# Redesigning a minibinder against a bacterial DNA gyrase inhibitor

How do you grip a surface where oily side chains lie among charges and exposed backbone? This site on the bacterial DNA gyrase inhibitor posed that problem: its methionines and aromatic rings offered something to bury, while its polar groups needed partners in exchange for their water.

The target's sequence was: MDYEIRQAEKRNIAGFHMVGPWEKTVKQGFEQLMMWVDGNQVVPLEWIAVYYDNPDEVPAEKLRCDTVVSVPDNFTIPKNSEGVILTEIAGGQYATAVARVENHDFATPWYQFFNSLLQDNHYQIAAKPCFEVYLNNGTEDGYWDIEMYVPVQSK

The 94-residue minibinder started as: GEPEARDLTPEETIEILAPYLDEQAEEFKEEVREEREELTDEELAEYARQQAIFAKYLLSYVYGKEKGERLVLPEEQLEEFAEAFLEQLREAVA

Computed backbone of the complex, before any changes:
Amino acid sequence: MDYEIRQAEKRNIAGFHMVGPWEKTVKQGFEQLMMWVDGNQVVPLEWIAVYYDNPDEVPAEKLRCDTVVSVPDNFTIPKNSEGVILTEIAGGQYATAVARVENHDFATPWYQFFNSLLQDNHYQIAAKPCFEVYLNNGTEDGYWDIEMYVPVQSK
Amino acid sequence: GEPEARDLTPEETIEILAPYLDEQAEEFKEEVREEREELTDEELAEYARQQAIFAKYLLSYVYGKEKGERLVLPEEQLEEFAEAFLEQLREAVA
Repeated sequence: MDYEIRQAEKRNIAGFHMVGPWEKTVKQGFEQLMMWVDGNQVVPLEWIAVYYDNPDEVPAEKLRCDTVVSVPDNFTIPKNSEGVILTEIAGGQYATAVARVENHDFATPWYQFFNSLLQDNHYQIAAKPCFEVYLNNGTEDGYWDIEMYVPVQSK
Repeated sequence: GEPEARDLTPEETIEILAPYLDEQAEEFKEEVREEREELTDEELAEYARQQAIFAKYLLSYVYGKEKGERLVLPEEQLEEFAEAFLEQLREAVA
């Protein structure tokens, strides 16, 4: 899989911390996020899933993710925002790749990306969360274009 | 324009949220039995609160749009419903 190394800016993010199997919690979390965004007239910049665990090492019921929007630096949490977190994705070096997901197979592009990165001679995966940015609305389009971010550091 | 927000009464909260939480508890029972994973009481409590928060947004979004009201679930009532749901989950994994 083709990827590039980029210096990413910090992102301020707001949304929901989810615990449980990602196939359920990512969906539920984005449903909850969409209802909060629309109901509180939030103006999102980007829609993002942040992944805090390795599913090969952590039982499904304990997996953690955040379903969030990126927001401007001056954003504050509105009233009636129970459960909403406001935090940030760290800036720094990331390997990035774009993939098109059809038939809801998000796992295949991520595995291909990780496998490519494990063969890199200059960079290793850093101990920070991975995330994906959704570039379109796949429920309308019939496919999802995603930009995958893996934190890296020089070997 | 946006309707004015108002707090739910305890009676409204029980009437609206309890059936949703009952349905979610039944789905959770099946998932736990399939995975055979043993969850701590703290993990069950976190899941219960997570589902109660989802029910809050579902309530505000669906009923707000249908009835022209912005309904607010006060934090104390949210915590009470999360605790009630936790009791259902404890029974499900017992």

Every structure and binding effect here was computed by a structure prediction model, and none was measured. Each mutant was built on the best design so far, which I'll call the baseline, and compared with it.

1. With A5E and Y61I applied together, the predicted hold on the target weakened sharply. The binder's Tyr61, in helix 2, had rested against target Met35 and Asp38, while Ala5, in a loop, only grazed target Asn80. The mutant could not be placed reliably. Losing the ring's reach seemed the likelier cause, but neither replacement was tested alone.

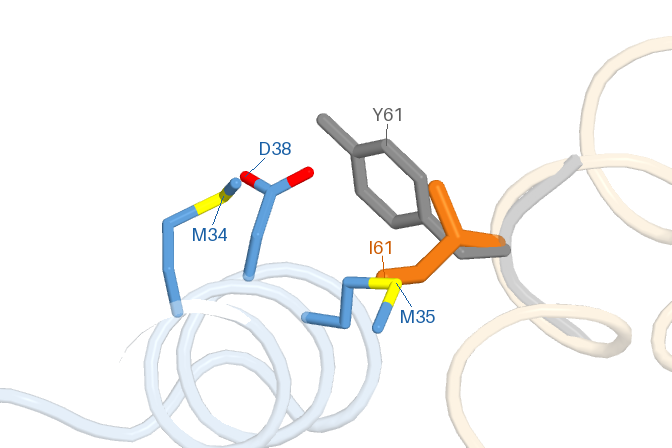
Y61I, overlaid on the earlier pose near target Met34, Met35 and Asp38, with the old side chain gray, the new one orange and target residues blue. Dashes in these pictures mark polar contacts in a single prediction; only those that persist from model to model count as bonds in the text.

2. Carrying F54V, the binder was severely impaired in predicted binding. Its Phe54, in helix 2, had lain across Gln28, Gln32 and Met35 of a target helix, and with valine no dependable arrangement emerged. Valine branches close to the backbone and suits helices poorly, which may have mattered apart from the lost ring.

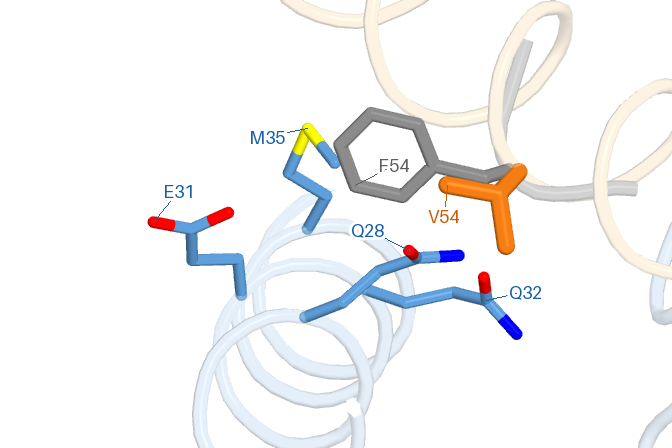
F54V, overlaid on the earlier pose near target Gln28, Glu31, Gln32 and Met35.

3. When I53W was introduced into the baseline, modelled binding was weakened. Ile53, in binder helix 2, had sat against Gly83 in a target loop. Tryptophan kept that contact and also reached target Glu82, so touching more was not enough. Perhaps the indole was too bulky to settle well.

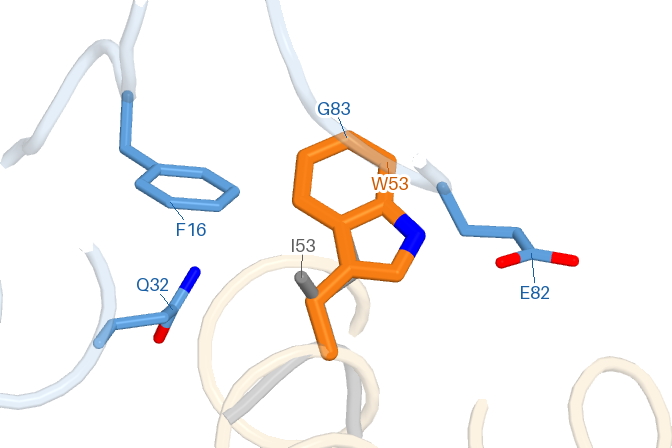
I53W beside target Phe16, Gln32, Glu82 and Gly83.

4. The computed result for I53A was much weaker binding. Where the binder's isoleucine had met target Gly83, only a methyl remained, and the complex became uncertain. Glycine has no side chain, so the binder probably had to supply the volume for that contact.

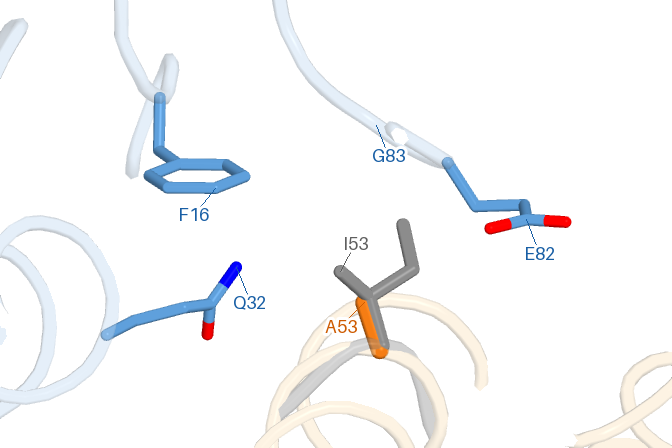
I53A beside target Phe16, Gln32, Glu82 and Gly83.

5. Following F54G and K56N, predicted binding was essentially unaltered, and the baseline stayed. The binder's Gly54 only brushed target Gln32, where the ring had packed broadly. Its Asn56 lost lysine's hydrogen bond to the target's Asn80 backbone and hardly reached Glu82. The contacts did not explain this tolerance, but it argued against blaming valine's result simply on a missing ring.

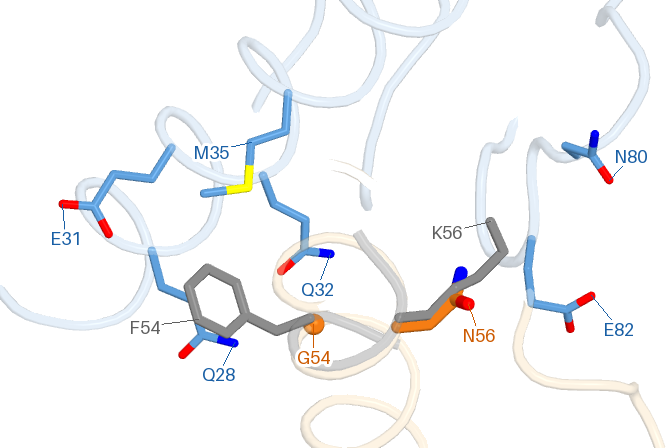
F54G and K56N with target Gln28, Glu31, Gln32, Met35, Asn80 and Glu82.

6. With E2D and K65H applied, binding was expected to persist about unchanged, and neither was kept. Shortening Glu2, in a binder loop, removed a hydrogen bond to target Gln41, and His65, in helix 2, lost lysine's salt bridge to target Asp38. Water competes for such polar partners, which may have made them cheap to lose.

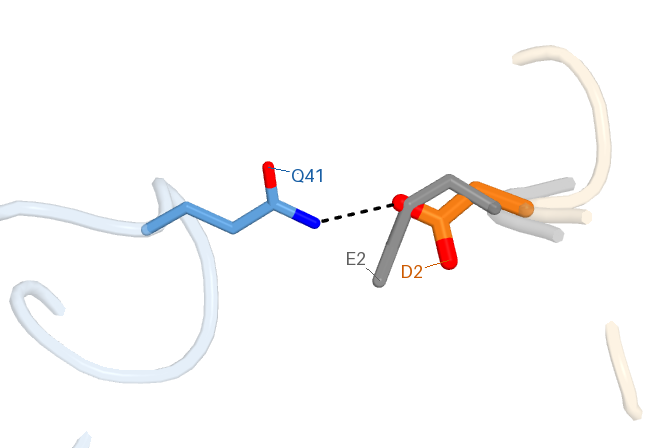
E2D beside target Gln41.

7. Carrying L39K, the binder fell far below the baseline in modelled binding. Leu39, in the loop before binder helix 2, had leaned on target Glu61. You might expect lysine to pair with that acid, yet no trustworthy complex appeared. Leucine may have helped hold the loop in shape.

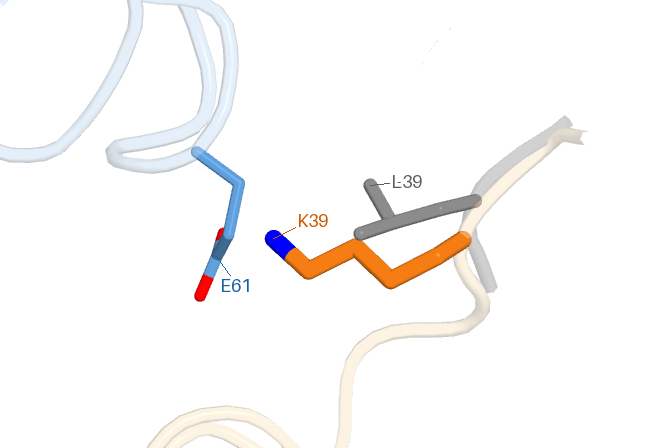
L39K, overlaid on the earlier pose near target Glu61.

8. When I53G was introduced, predicted binding was greatly weakened. The binder had no side chain left here to meet target Gly83, and its placement became unreliable. Together with alanine and tryptophan, this suggested that position 53 needed a medium-sized hydrophobic group, with too little volume costing more than too much.

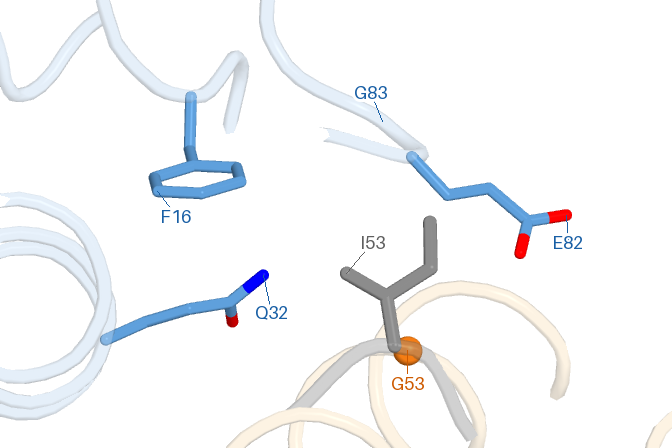
I53G beside target Phe16, Gln32, Glu82 and Gly83.

9. For L78F, the calculation gave tighter binding, and this mutant became the baseline. In binder helix 3, both leucine and phenylalanine lay against target Glu82, but the flat ring may have covered the glutamate's carbon chain better. Elsewhere, binder Glu35 no longer sat near the like charge of target Glu61.

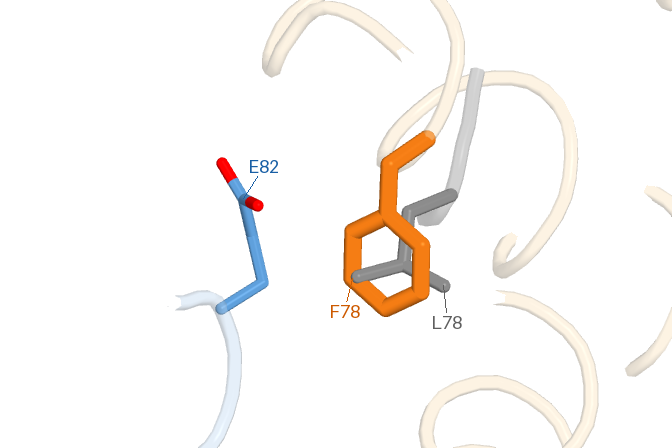
L78F beside target Glu82.

10. Following R70L and F78Y, predicted binding was reduced. Arg70, in a binder loop, had hydrogen-bonded to the backbone of target Gly39, whereas leucine merely skimmed target Asn80. Tyr78 still met target Glu82. Among other shifts, binder Tyr61 left target Asp38, and binder Glu35 again approached target Glu61. Either the lost bond or the added hydroxyl could have been responsible.

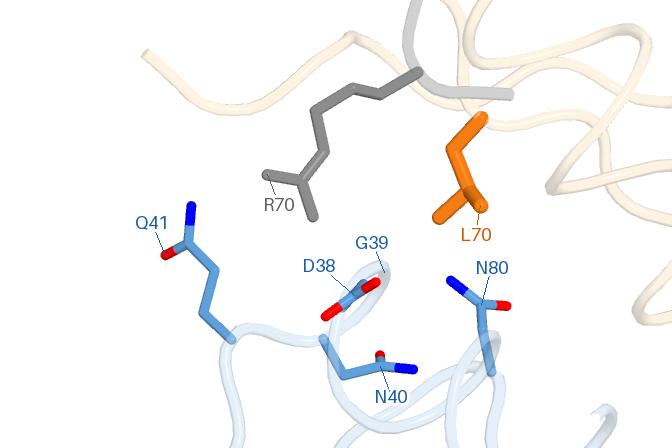
R70L with target Asp38, Gly39, Asn40, Gln41 and Asn80.

11. With Q50M applied, the hold on the target was predicted to weaken drastically. Gln50, in binder helix 2, had nestled against target Met18 and hydrogen-bonded to the backbone of Val19. Methionine yielded no convincing complex. It is similar in size but lacks the amide, which pointed to that hydrogen bond as an anchor.

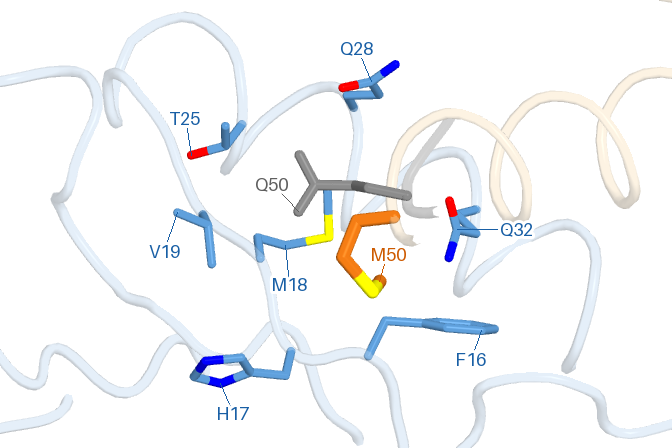
Q50M among target Phe16, His17, Met18, Val19, Thr25, Gln28 and Gln32.

12. Carrying E46R, the binder was improved in predicted binding, and the replacement joined L78F in the baseline. Position 46, in helix 2, touched target Val19 before and after. Binder Ile53 gained contact with target Glu82, while Tyr61 lost contact with target Asp38. Arginine formed no salt bridge, though its positive charge may have suited the neighborhood of target Glu61.

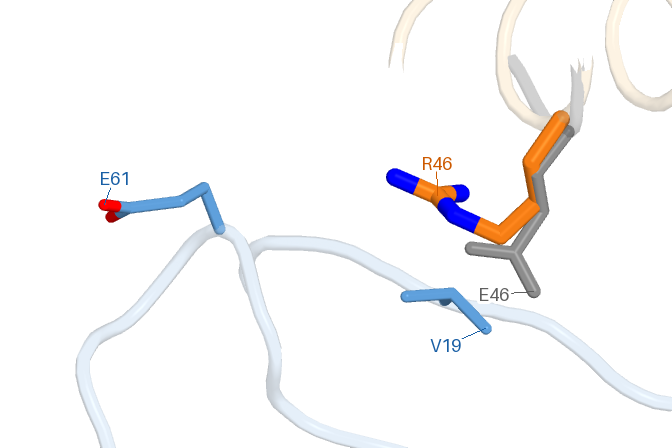
E46R with target Val19 and Glu61.

13. When G64R was introduced into that baseline, computed binding was weakened. Gly64, in binder helix 2, had lacked a consistent partner, and arginine reached target Gly39. But binder Ile53 came off target Phe16 and Gly83, binder Glu31 lost its salt bridge to target Lys24, and binder Glu38 neared target Glu61. Those costs apparently outweighed the few contacts gained.

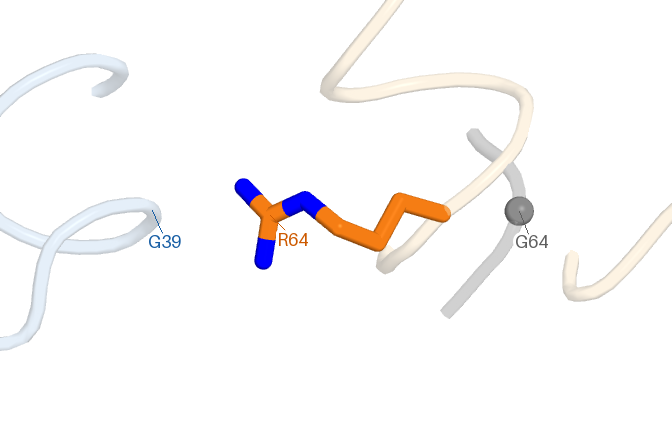
G64R near target Gly39, with the old binder overlaid on the new pose.

14. The computed result for E37M with G64R was tighter binding, and both entered the baseline. Met37, in a binder loop, made no lasting contact, but removed an acid that had sat near target Glu61. This time Arg64 lay against target Asp38 and formed a salt bridge with it, while binder Lys56 gained one to target Glu82. Since G64R alone had hurt, relieving the repulsion may have let the arginine sit differently. E37M was never tried alone.

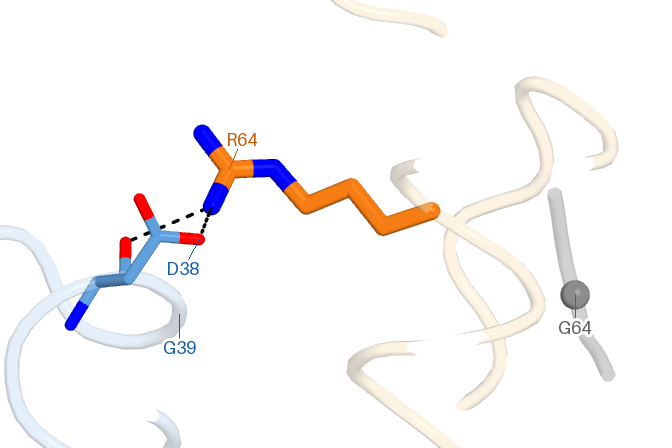
G64R near target Asp38 and Gly39, with the old binder overlaid on the new pose.

15. Following L71V, modelled binding was practically unaltered, and leucine stayed. Neither side chain at this binder loop position consistently touched the target, which probably explained the indifference. New contacts from binder Glu2 to target Gln41 and from binder Arg70 to target Gly39 brought no evident benefit.

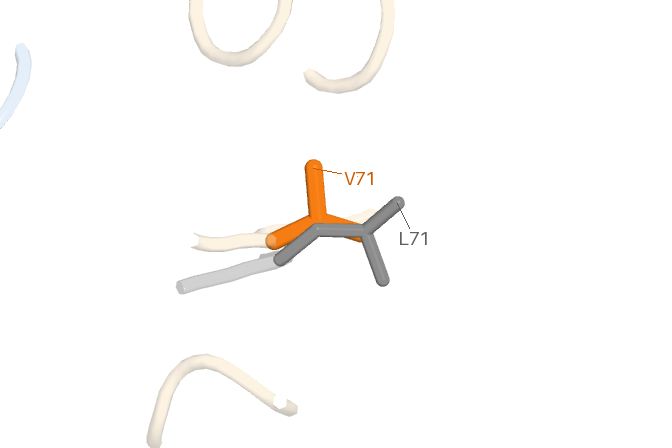
L71V, with no target residue close enough to be drawn.

16. With F54Y and E75P applied, binding was expected to remain much the same, and the baseline stood. The binder's Tyr54 kept the ring's packing against target Gln28, Gln32 and Met35 and added a hydrogen bond to target Glu31. In binder helix 3, Pro75 removed a like charge near target Glu82 but gave up most of the packing there. Gains and losses may have cancelled.

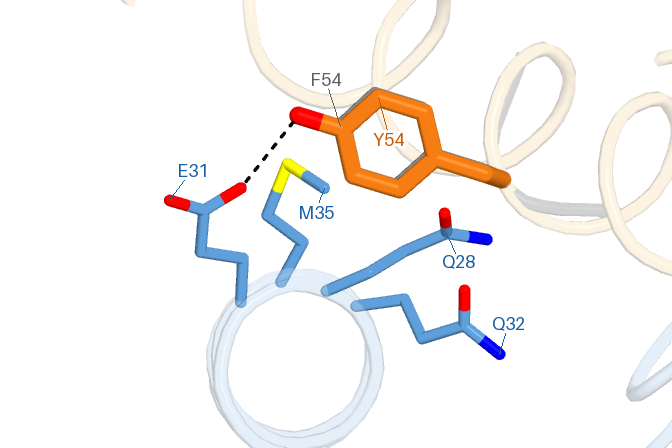
F54Y with target Gln28, Glu31, Gln32 and Met35.

17. Carrying E43A, the binder was about unchanged in predicted binding, and the replacement was not kept. Glu43, in helix 2, had formed a salt bridge with target Lys62 in the starting design, but scarcely reached it in this baseline. Alanine made no regular contact, and there was presumably little left to lose.

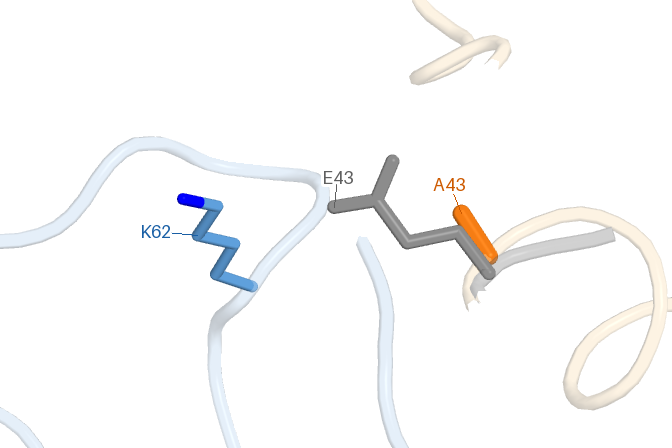
E43A beside target Lys62.

The best design overall was mutant 14, carrying E37M, E46R, G64R and L78F. It was predicted to bind far better than the starting design, and its interface was modelled with confidence.

Its sequence was: GEPEARDLTPEETIEILAPYLDEQAEEFKEEVREERMELTDEELARYARQQAIFAKYLLSYVYRKEKGERLVLPEEQFEEFAEAFLEQLREAVA

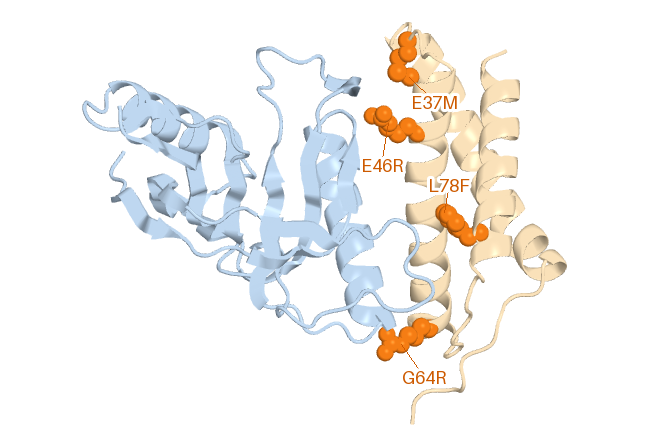
The final complex, with the target pale blue, the binder pale orange and side chains that differ from the start as orange spheres.

So what did this target want? The predictions favored an interface carried by binder helix 2, with an amide at position 50 to bond to the target's Val19 backbone and a medium-sized hydrophobic side chain at 53 against target Phe16 and Gly83. The binder's Tyr57 and Tyr61 covered the patch around target Met35, though the first was never varied and the second never alone. Position 54 accepted phenylalanine and, in double mutants, tyrosine or glycine.

Around that core, the predictions favored phenylalanine at binder position 78 against target Glu82, leucine at 39, and less negative charge facing the target's acids: arginine at 46, and arginine at 64 when paired with neutral methionine at 37. They argued against tiny or very bulky residues at 53, valine at 54 and losing the amide at 50. They also warned against adding positive charge indiscriminately, as with lysine at 39 or arginine at 64 on its own.